Client: Which surface does this minibinder cover on the putative flavin reductase like protein from Leptospira?

Target: MPASIDQFKTSLSLWASGVSVITYGSSHQKGGVTVSSFSSVSLEPPLVLFCLAKHSKAKEAIESAGNFAVNILSSEQKQISADFASGSLDKAVVLEGLNPGKLSTGAPILNGCLASLDCLVHQILDAGDHWIFLGQVEAVVTKEGSPLLYFNRNYRELV

Starting binder: SNVEEFKKELLQKIYALFYEIASEEEPRIEPFPSLTKKELKLHKQLDKFGDQLVELRLRIENEDLSIEELEEIKEKIKEIRKSFKKVAAKQ

In silico complex, binder last:
Amino acid sequence: MPASIDQFKTSLSLWASGVSVITYGSSHQKGGVTVSSFSSVSLEPPLVLFCLAKHSKAKEAIESAGNFAVNILSSEQKQISADFASGSLDKAVVLEGLNPGKLSTGAPILNGCLASLDCLVHQILDAGDHWIFLGQVEAVVTKEGSPLLYFNRNYRELV
Amino acid sequence: SNVEEFKKELLQKIYALFYEIASEEEPRIEPFPSLTKKELKLHKQLDKFGDQLVELRLRIENEDLSIEELEEIKEKIKEIRKSFKKVAAKQ
Repeated sequence: MPASIDQFKTSLSLWASGVSVITYGSSHQKGGVTVSSFSSVSLEPPLVLFCLAKHSKAKEAIESAGNFAVNILSSEQKQISADFASGSLDKAVVLEGLNPGKLSTGAPILNGCLASLDCLVHQILDAGDHWIFLGQVEAVVTKEGSPLLYFNRNYRELV
Repeated sequence: SNVEEFKKELLQKIYALFYEIASEEEPRIEPFPSLTKKELKLHKQLDKFGDQLVELRLRIENEDLSIEELEEIKEKIKEIRKSFKKVAAKQ
């Protein structure tokens, strides 16, 4: 018997995770989206994934650009997470205000993250009401620090 | 110029209003935001205000606007803020 949607969401909220911002695009279609759905996938080739709602405007921008970055946030970046989790903020303006860098693919890279994974779009899979984006990792940067965590619908920190 | 100064002033007002609106939001972390039905209704309204402000920013940045047109945008920003304040007051 399938669980109710509320039971399903409650179960998922109990899976503690890091917090990532997917940054993408250039010129007027650039932006970012905060996700908890990041996962490693493969070493050879080096693949990662994230999931994106089908109603998201980010899908077309990422697909058209052919690249994106996964930015794994530090505990000092809670406001960045909140900004890219907003439905109302102008993500192009938010992204420009952070003066993002670039690595190999040209995807915008957030400064100061624990890790940024610079990806080419490898595949986009239809998965119900979401897309699964597979990215082939072309370059990485890392920084020492403490993670931003998400658990039971709240931001958390390591202690 | 007066036009360029006016554009800068309006963009600053738009940016400030974005953050006023965002202060009423709970984070929507993909893939499954954990929002109540009331919060979902609120957030749909807030998203519409955000979309209106994005449209105004793009007009200011990309169009050759007269002073009269910029005054019209100024009034639209005020109307959006007034509508937002009504929505926020119901919380």

Consultant: It covers the target stretch from D83 to V93, a patch around T34, S36, Y150 and Y155, and another formed by F8, L12 and H130. Two binder helices rest on the stretch, and the loop between them reaches across the patches. All structures and binding outcomes here are computed predictions, with nothing measured experimentally.

Client: Round one is P27I, in the binder's loop. How does it fare?

Consultant: It comes out ahead in the prediction and becomes the working design. Proline lay against target Y155, whereas isoleucine meets A82 and S86. Binder I29 gains target V19, though binder R28 loses a backbone hydrogen bond to A85. Removing proline's constraint may let the loop settle better.

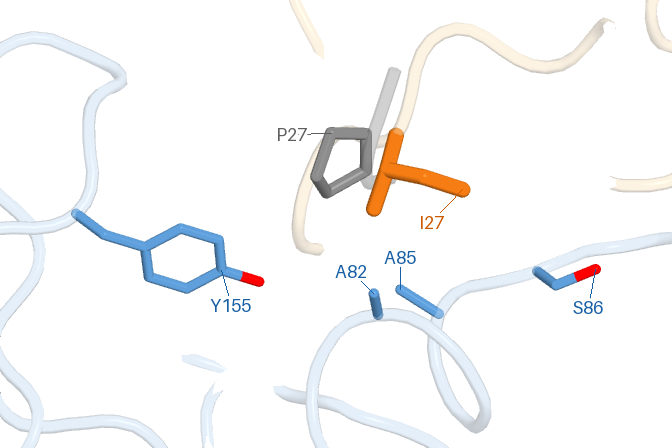
P27I beside target A82, A85, S86 and Y155, with the old side chain gray, the new one orange and target residues blue. Only one of the repeated predictions is pictured each time, with dashes for its possible hydrogen bonds; the text follows the consensus of the predictions, so the two can differ.

Client: What about E25H/E30W, in the same loop?

Consultant: The pair is predicted to be very harmful. Binder E25 hydrogen-bonded to target S86, G87 and S88, and the backbone of binder E30 to S36. The variant cannot be placed reliably, so its contacts are unknown.

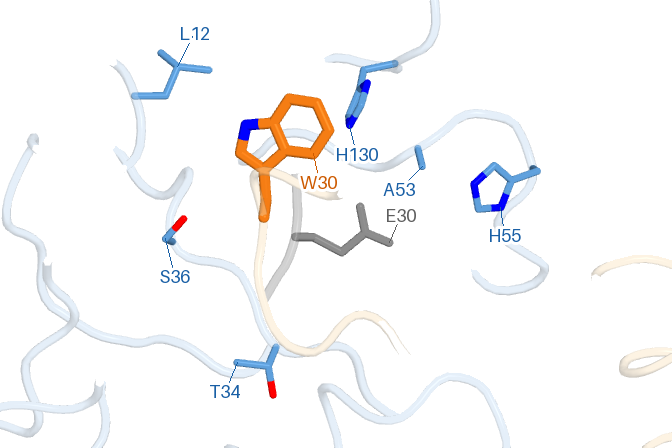
E30W with target L12, T34, S36, A53, H55 and H130.

Client: And the loop substitutions E25R/S34M?

Consultant: They fall far behind in the prediction. Arginine touches target G87 and hydrogen-bonds only to S88. Methionine meets target D6, K9 and R153 but gives up serine's hydrogen bond to R153. Added packing may not repay the polar losses.

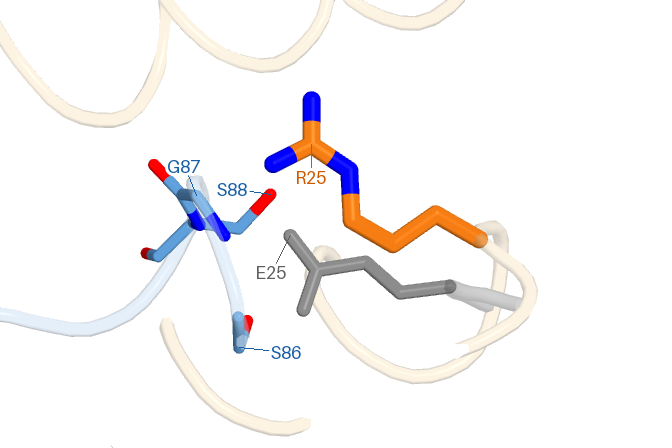
E25R beside target S86, G87 and S88.

Client: Round four tries I27F/I29E in the loop.

Consultant: The predicted harm is large. Binder I27 rested on target A82 and S86, and I29 among V19, T34, V35, S36, Y150 and Y155. No dependable pose emerges. Burying a charge at 29 is plausibly costly, but phenylalanine could contribute too.

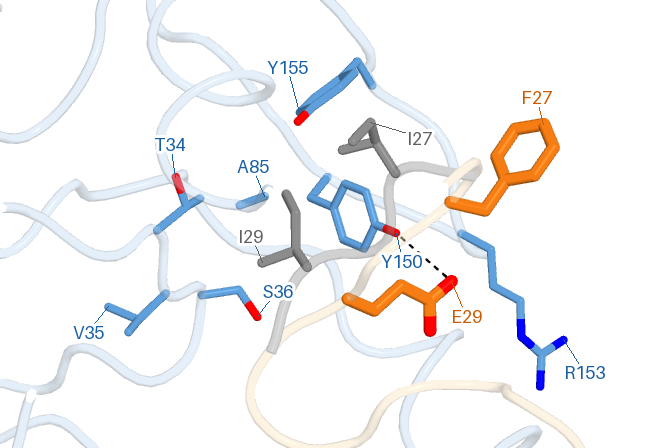
I27F/I29E with target T34, V35, S36, A85, Y150, R153 and Y155.

Client: What does E25H do alone?

Consultant: It comes out far behind in the prediction. Histidine only grazes target S86, G87 and S88, where glutamate made hydrogen bonds. Its rigid ring probably suits this small polar turn poorly.

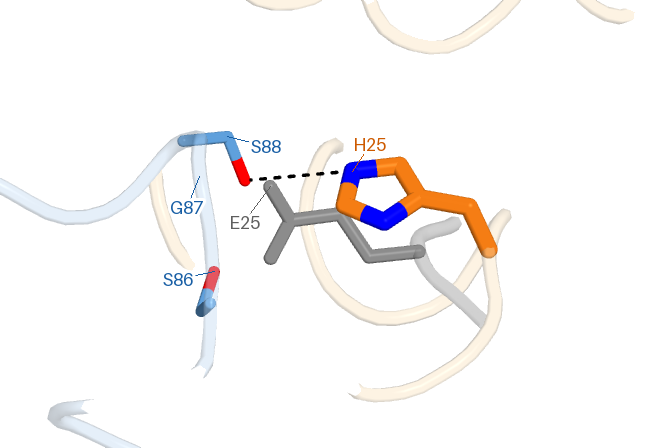
E25H beside target S86, G87 and S88.

Client: How about R57I, in the binder's second helix?

Consultant: That is predicted to do great harm. Arginine lay against target D90 and V93 and formed a salt bridge with D90. Isoleucine cannot pair with that charge, a likely cause, although the variant's placement is too uncertain to tell.

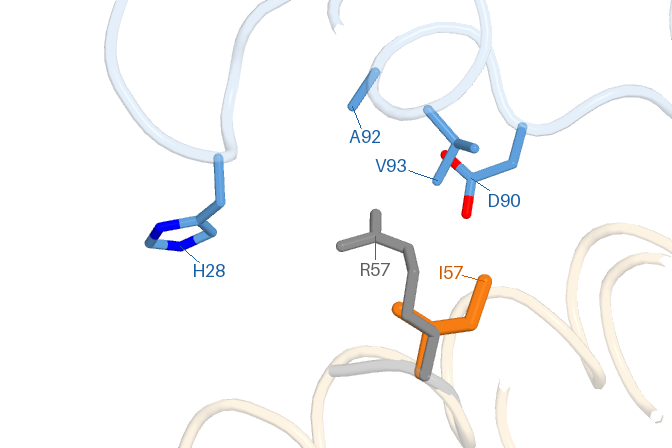
R57I laid onto the earlier design's pose, with target H28, D90, A92 and V93.

Client: Round seven is F18M/E25Q, in the first helix and the loop.

Consultant: The prediction puts it far behind. Phenylalanine covered target S88, L89 and D90; methionine reaches only D90, and binder R57 stops packing there. Glutamine keeps hydrogen bonds to target S86 and S88 but loses those to the backbone. Either substitution could be responsible.

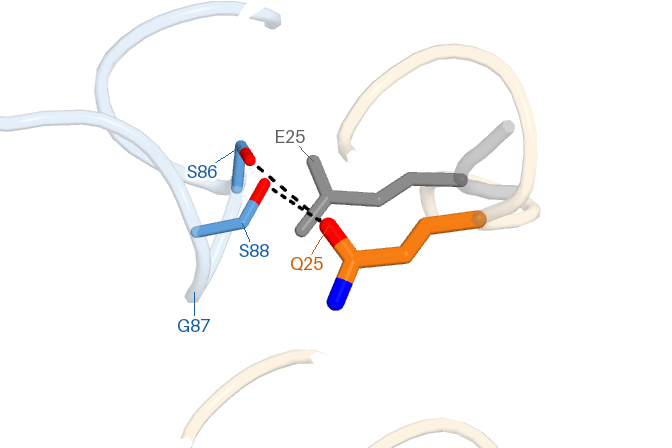
E25Q beside target S86, G87 and S88.

Client: What happens with E30N/P31Y in the loop?

Consultant: It is predicted to be very harmful. Binder E30 held target S36 through its backbone, while P31 merely brushed S36 and H130. With no trustworthy new pose, the contacts don't explain the loss.

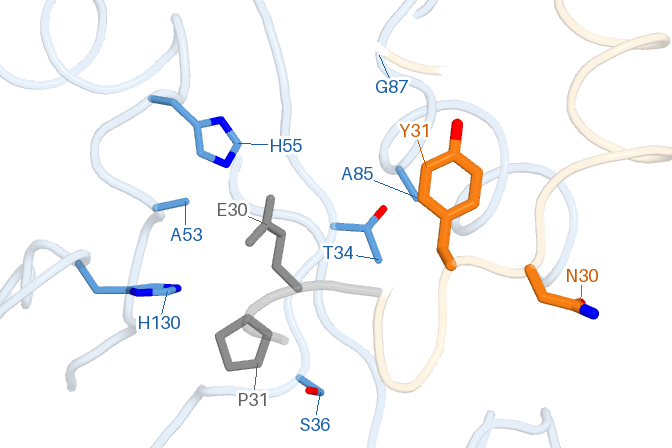
E30N/P31Y laid onto the earlier design's pose, with target T34, S36, A53, H55, A85, G87 and H130.

Client: And Y15R/K48E, one in each helix?

Consultant: This pair is predicted to be helpful and joins the working design. Tyrosine leaned on target V93, which arginine hardly reaches, and position 48 has no stable contact before or after. Binder E30 gains a hydrogen bond to target Y150, while binder S34 stops packing against R153. Any benefit may be indirect, and neither substitution can be singled out.

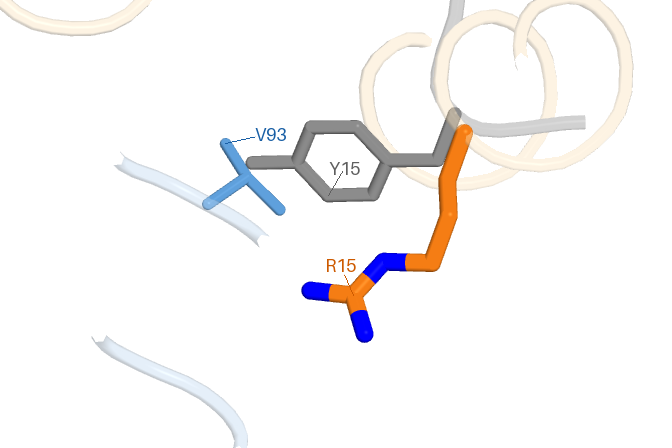
Y15R beside target V93.

Client: Round ten brings E25D/P31G to the loop.

Consultant: It lands far behind in the prediction. The shorter aspartate bonds only to target S88, and glycine makes a backbone hydrogen bond to H130. Despite some new packing nearby, binder I27 loses target S86, and I29 loses V19 and a backbone bond to S36. Shorter reach and a looser loop may both matter.

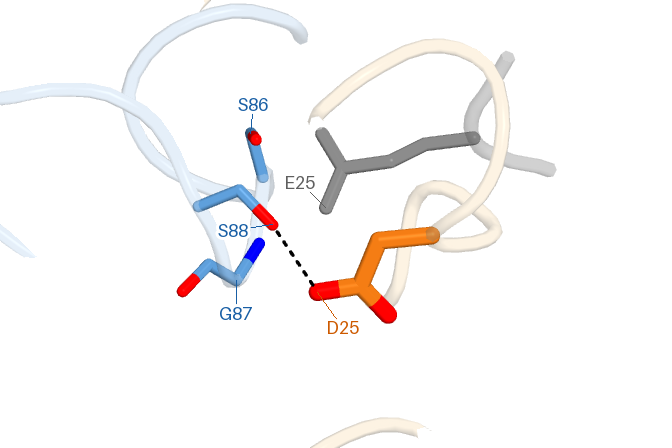
E25D beside target S86, G87 and S88.

Client: What of E25R/F32M, also in the loop?

Consultant: Severe harm is predicted. Binder E25 bonded to the target's S86 turn, and F32 nestled against F8, K9, L12 and H130. That partly hydrophobic patch may prefer a ring, but the variant has no reliable placement, and E25R was also in an earlier losing pair.

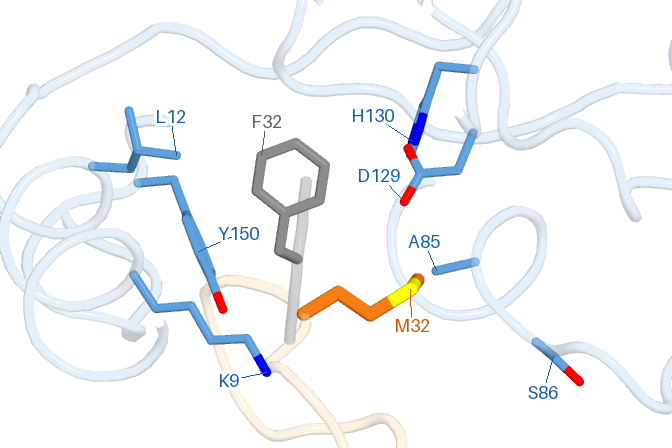
F32M laid onto the earlier design's pose, with target K9, L12, A85, S86, D129, H130 and Y150.

Client: Round twelve puts E5D/F18N in the first helix.

Consultant: It comes out ahead in the prediction, and both substitutions enter the working design. Phenylalanine simply rested on target S88, L89 and D90. Asparagine keeps L89 and hydrogen-bonds to the backbone of S88 and D90, while binder R15 settles against V93. An amide suits exposed backbone, and position 5 makes no lasting contact either way, so F18N is the likelier cause, though it is not tested alone.

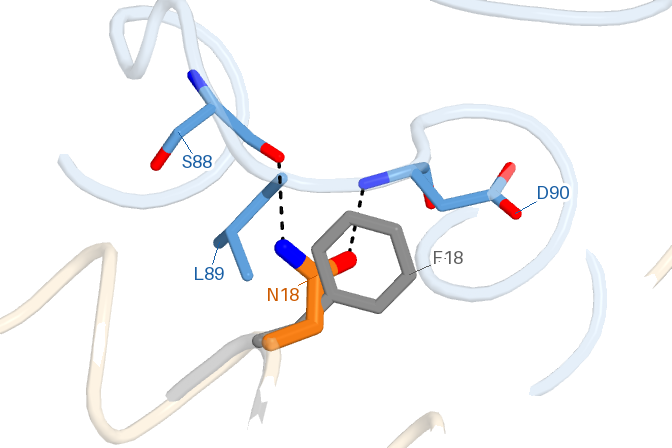
F18N beside target S88, L89 and D90.

Client: How does the loop take E25A/E30D?

Consultant: The pair is predicted to be harmless, about level, and the working design stays as it is. Alanine gives up the hydrogen bonds to target S86, G87 and S88. Aspartate keeps target Y150 and R153 but loses the salt bridge to R153. The contacts don't explain this tolerance, which cautions against blaming earlier losses solely on E25's missing bonds.

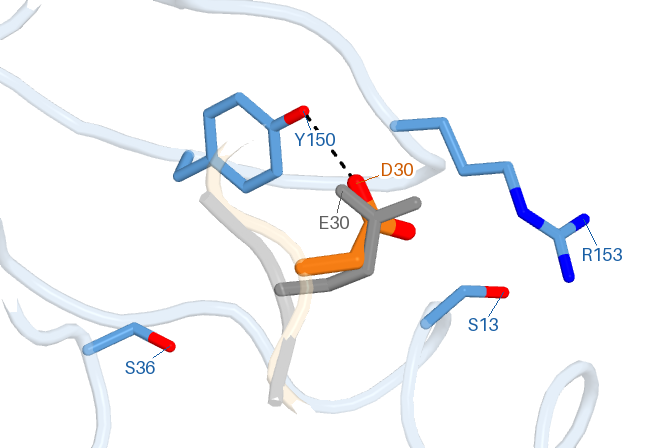
E30D with target S13, S36, Y150 and R153.

Client: And the loop neighbors R28Y/I29F?

Consultant: They come out behind in the prediction. Position 28 only skims the target with either residue. Phenylalanine keeps isoleucine's packing partners and adds target S36 and A85, but the backbone hydrogen bonds to S36 and Y150 go. Although new bonds form elsewhere, binder I27 loses target A85 and S86, and E30 its bond to Y150. The larger ring may displace the loop.

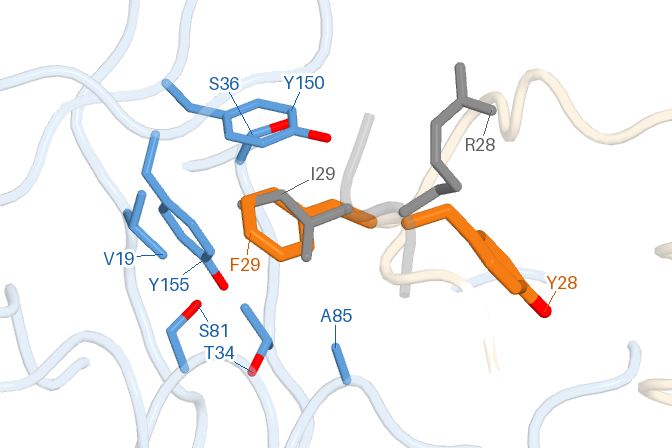
R28Y/I29F with target V19, T34, S36, S81, A85, Y150 and Y155.

Client: What does E30R do in the loop?

Consultant: It is predicted to be very harmful. Glutamate hydrogen-bonded to target Y150 and paired with R153; arginine scarcely meets R153, probably because like charges repel. Binder I27, I29 and F32 also lose some packing.

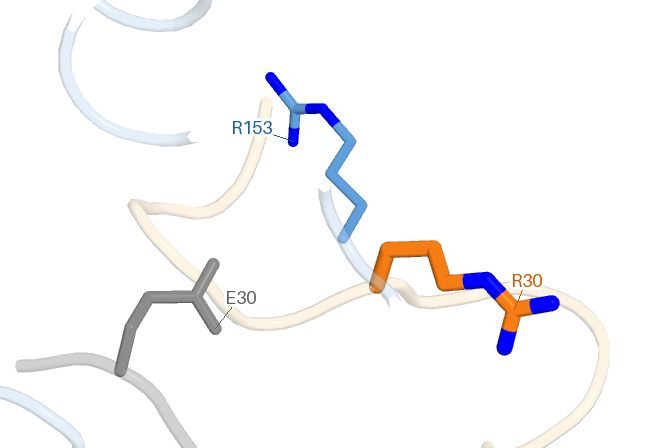
E30R beside target R153, with the old binder laid onto the new pose.

Client: Which design is best overall?

Consultant: The working design from round twelve, carrying E5D/Y15R/F18N/P27I/K48E. It is far ahead of the start in the prediction, with a confidently modelled interface.

Final binder: SNVEDFKKELLQKIRALNYEIASEEEIRIEPFPSLTKKELKLHKQLDEFGDQLVELRLRIENEDLSIEELEEIKEKIKEIRKSFKKVAAKQ

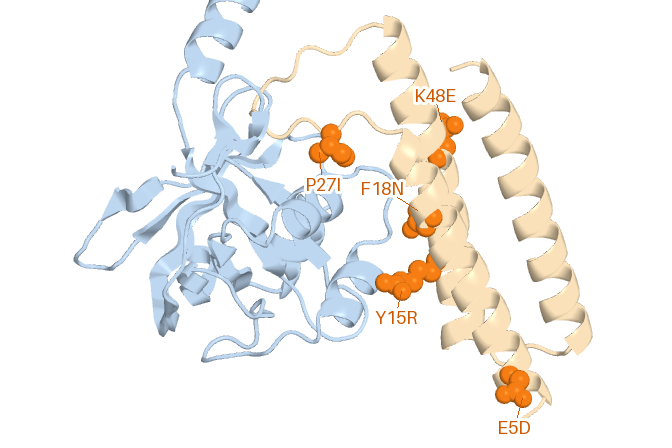
The whole final complex, with the target pale blue, the binder pale orange and side chains that differ from the start as orange spheres.

Client: So what does this target want from a binder?

Consultant: The predictions favor a loop with hydrophobic anchors: isoleucine at 27 against target A82, A85 and S86, isoleucine at 29 among V19, T34, Y150 and Y155, and phenylalanine at 32 against F8, K9, L12 and H130. They favor an acid at 30, facing target Y150 and R153. Glutamate at 25 suits the target's S86 turn, although alanine is tolerated alongside E30D.

On the helices, the favored design offers asparagine at 18 to the target's backbone, lays Y19 and A22 on target L89, and pairs R57 with target D90 and D51 with target K57. Of these, only positions 18 and 57 are varied.

The predictions argue most directly against histidine at 25, arginine at 30 and isoleucine at 57. From paired substitutions only, they also discourage arginine, glutamine or aspartate at 25, a charge or larger ring at 29, and replacing binder P31 or F32.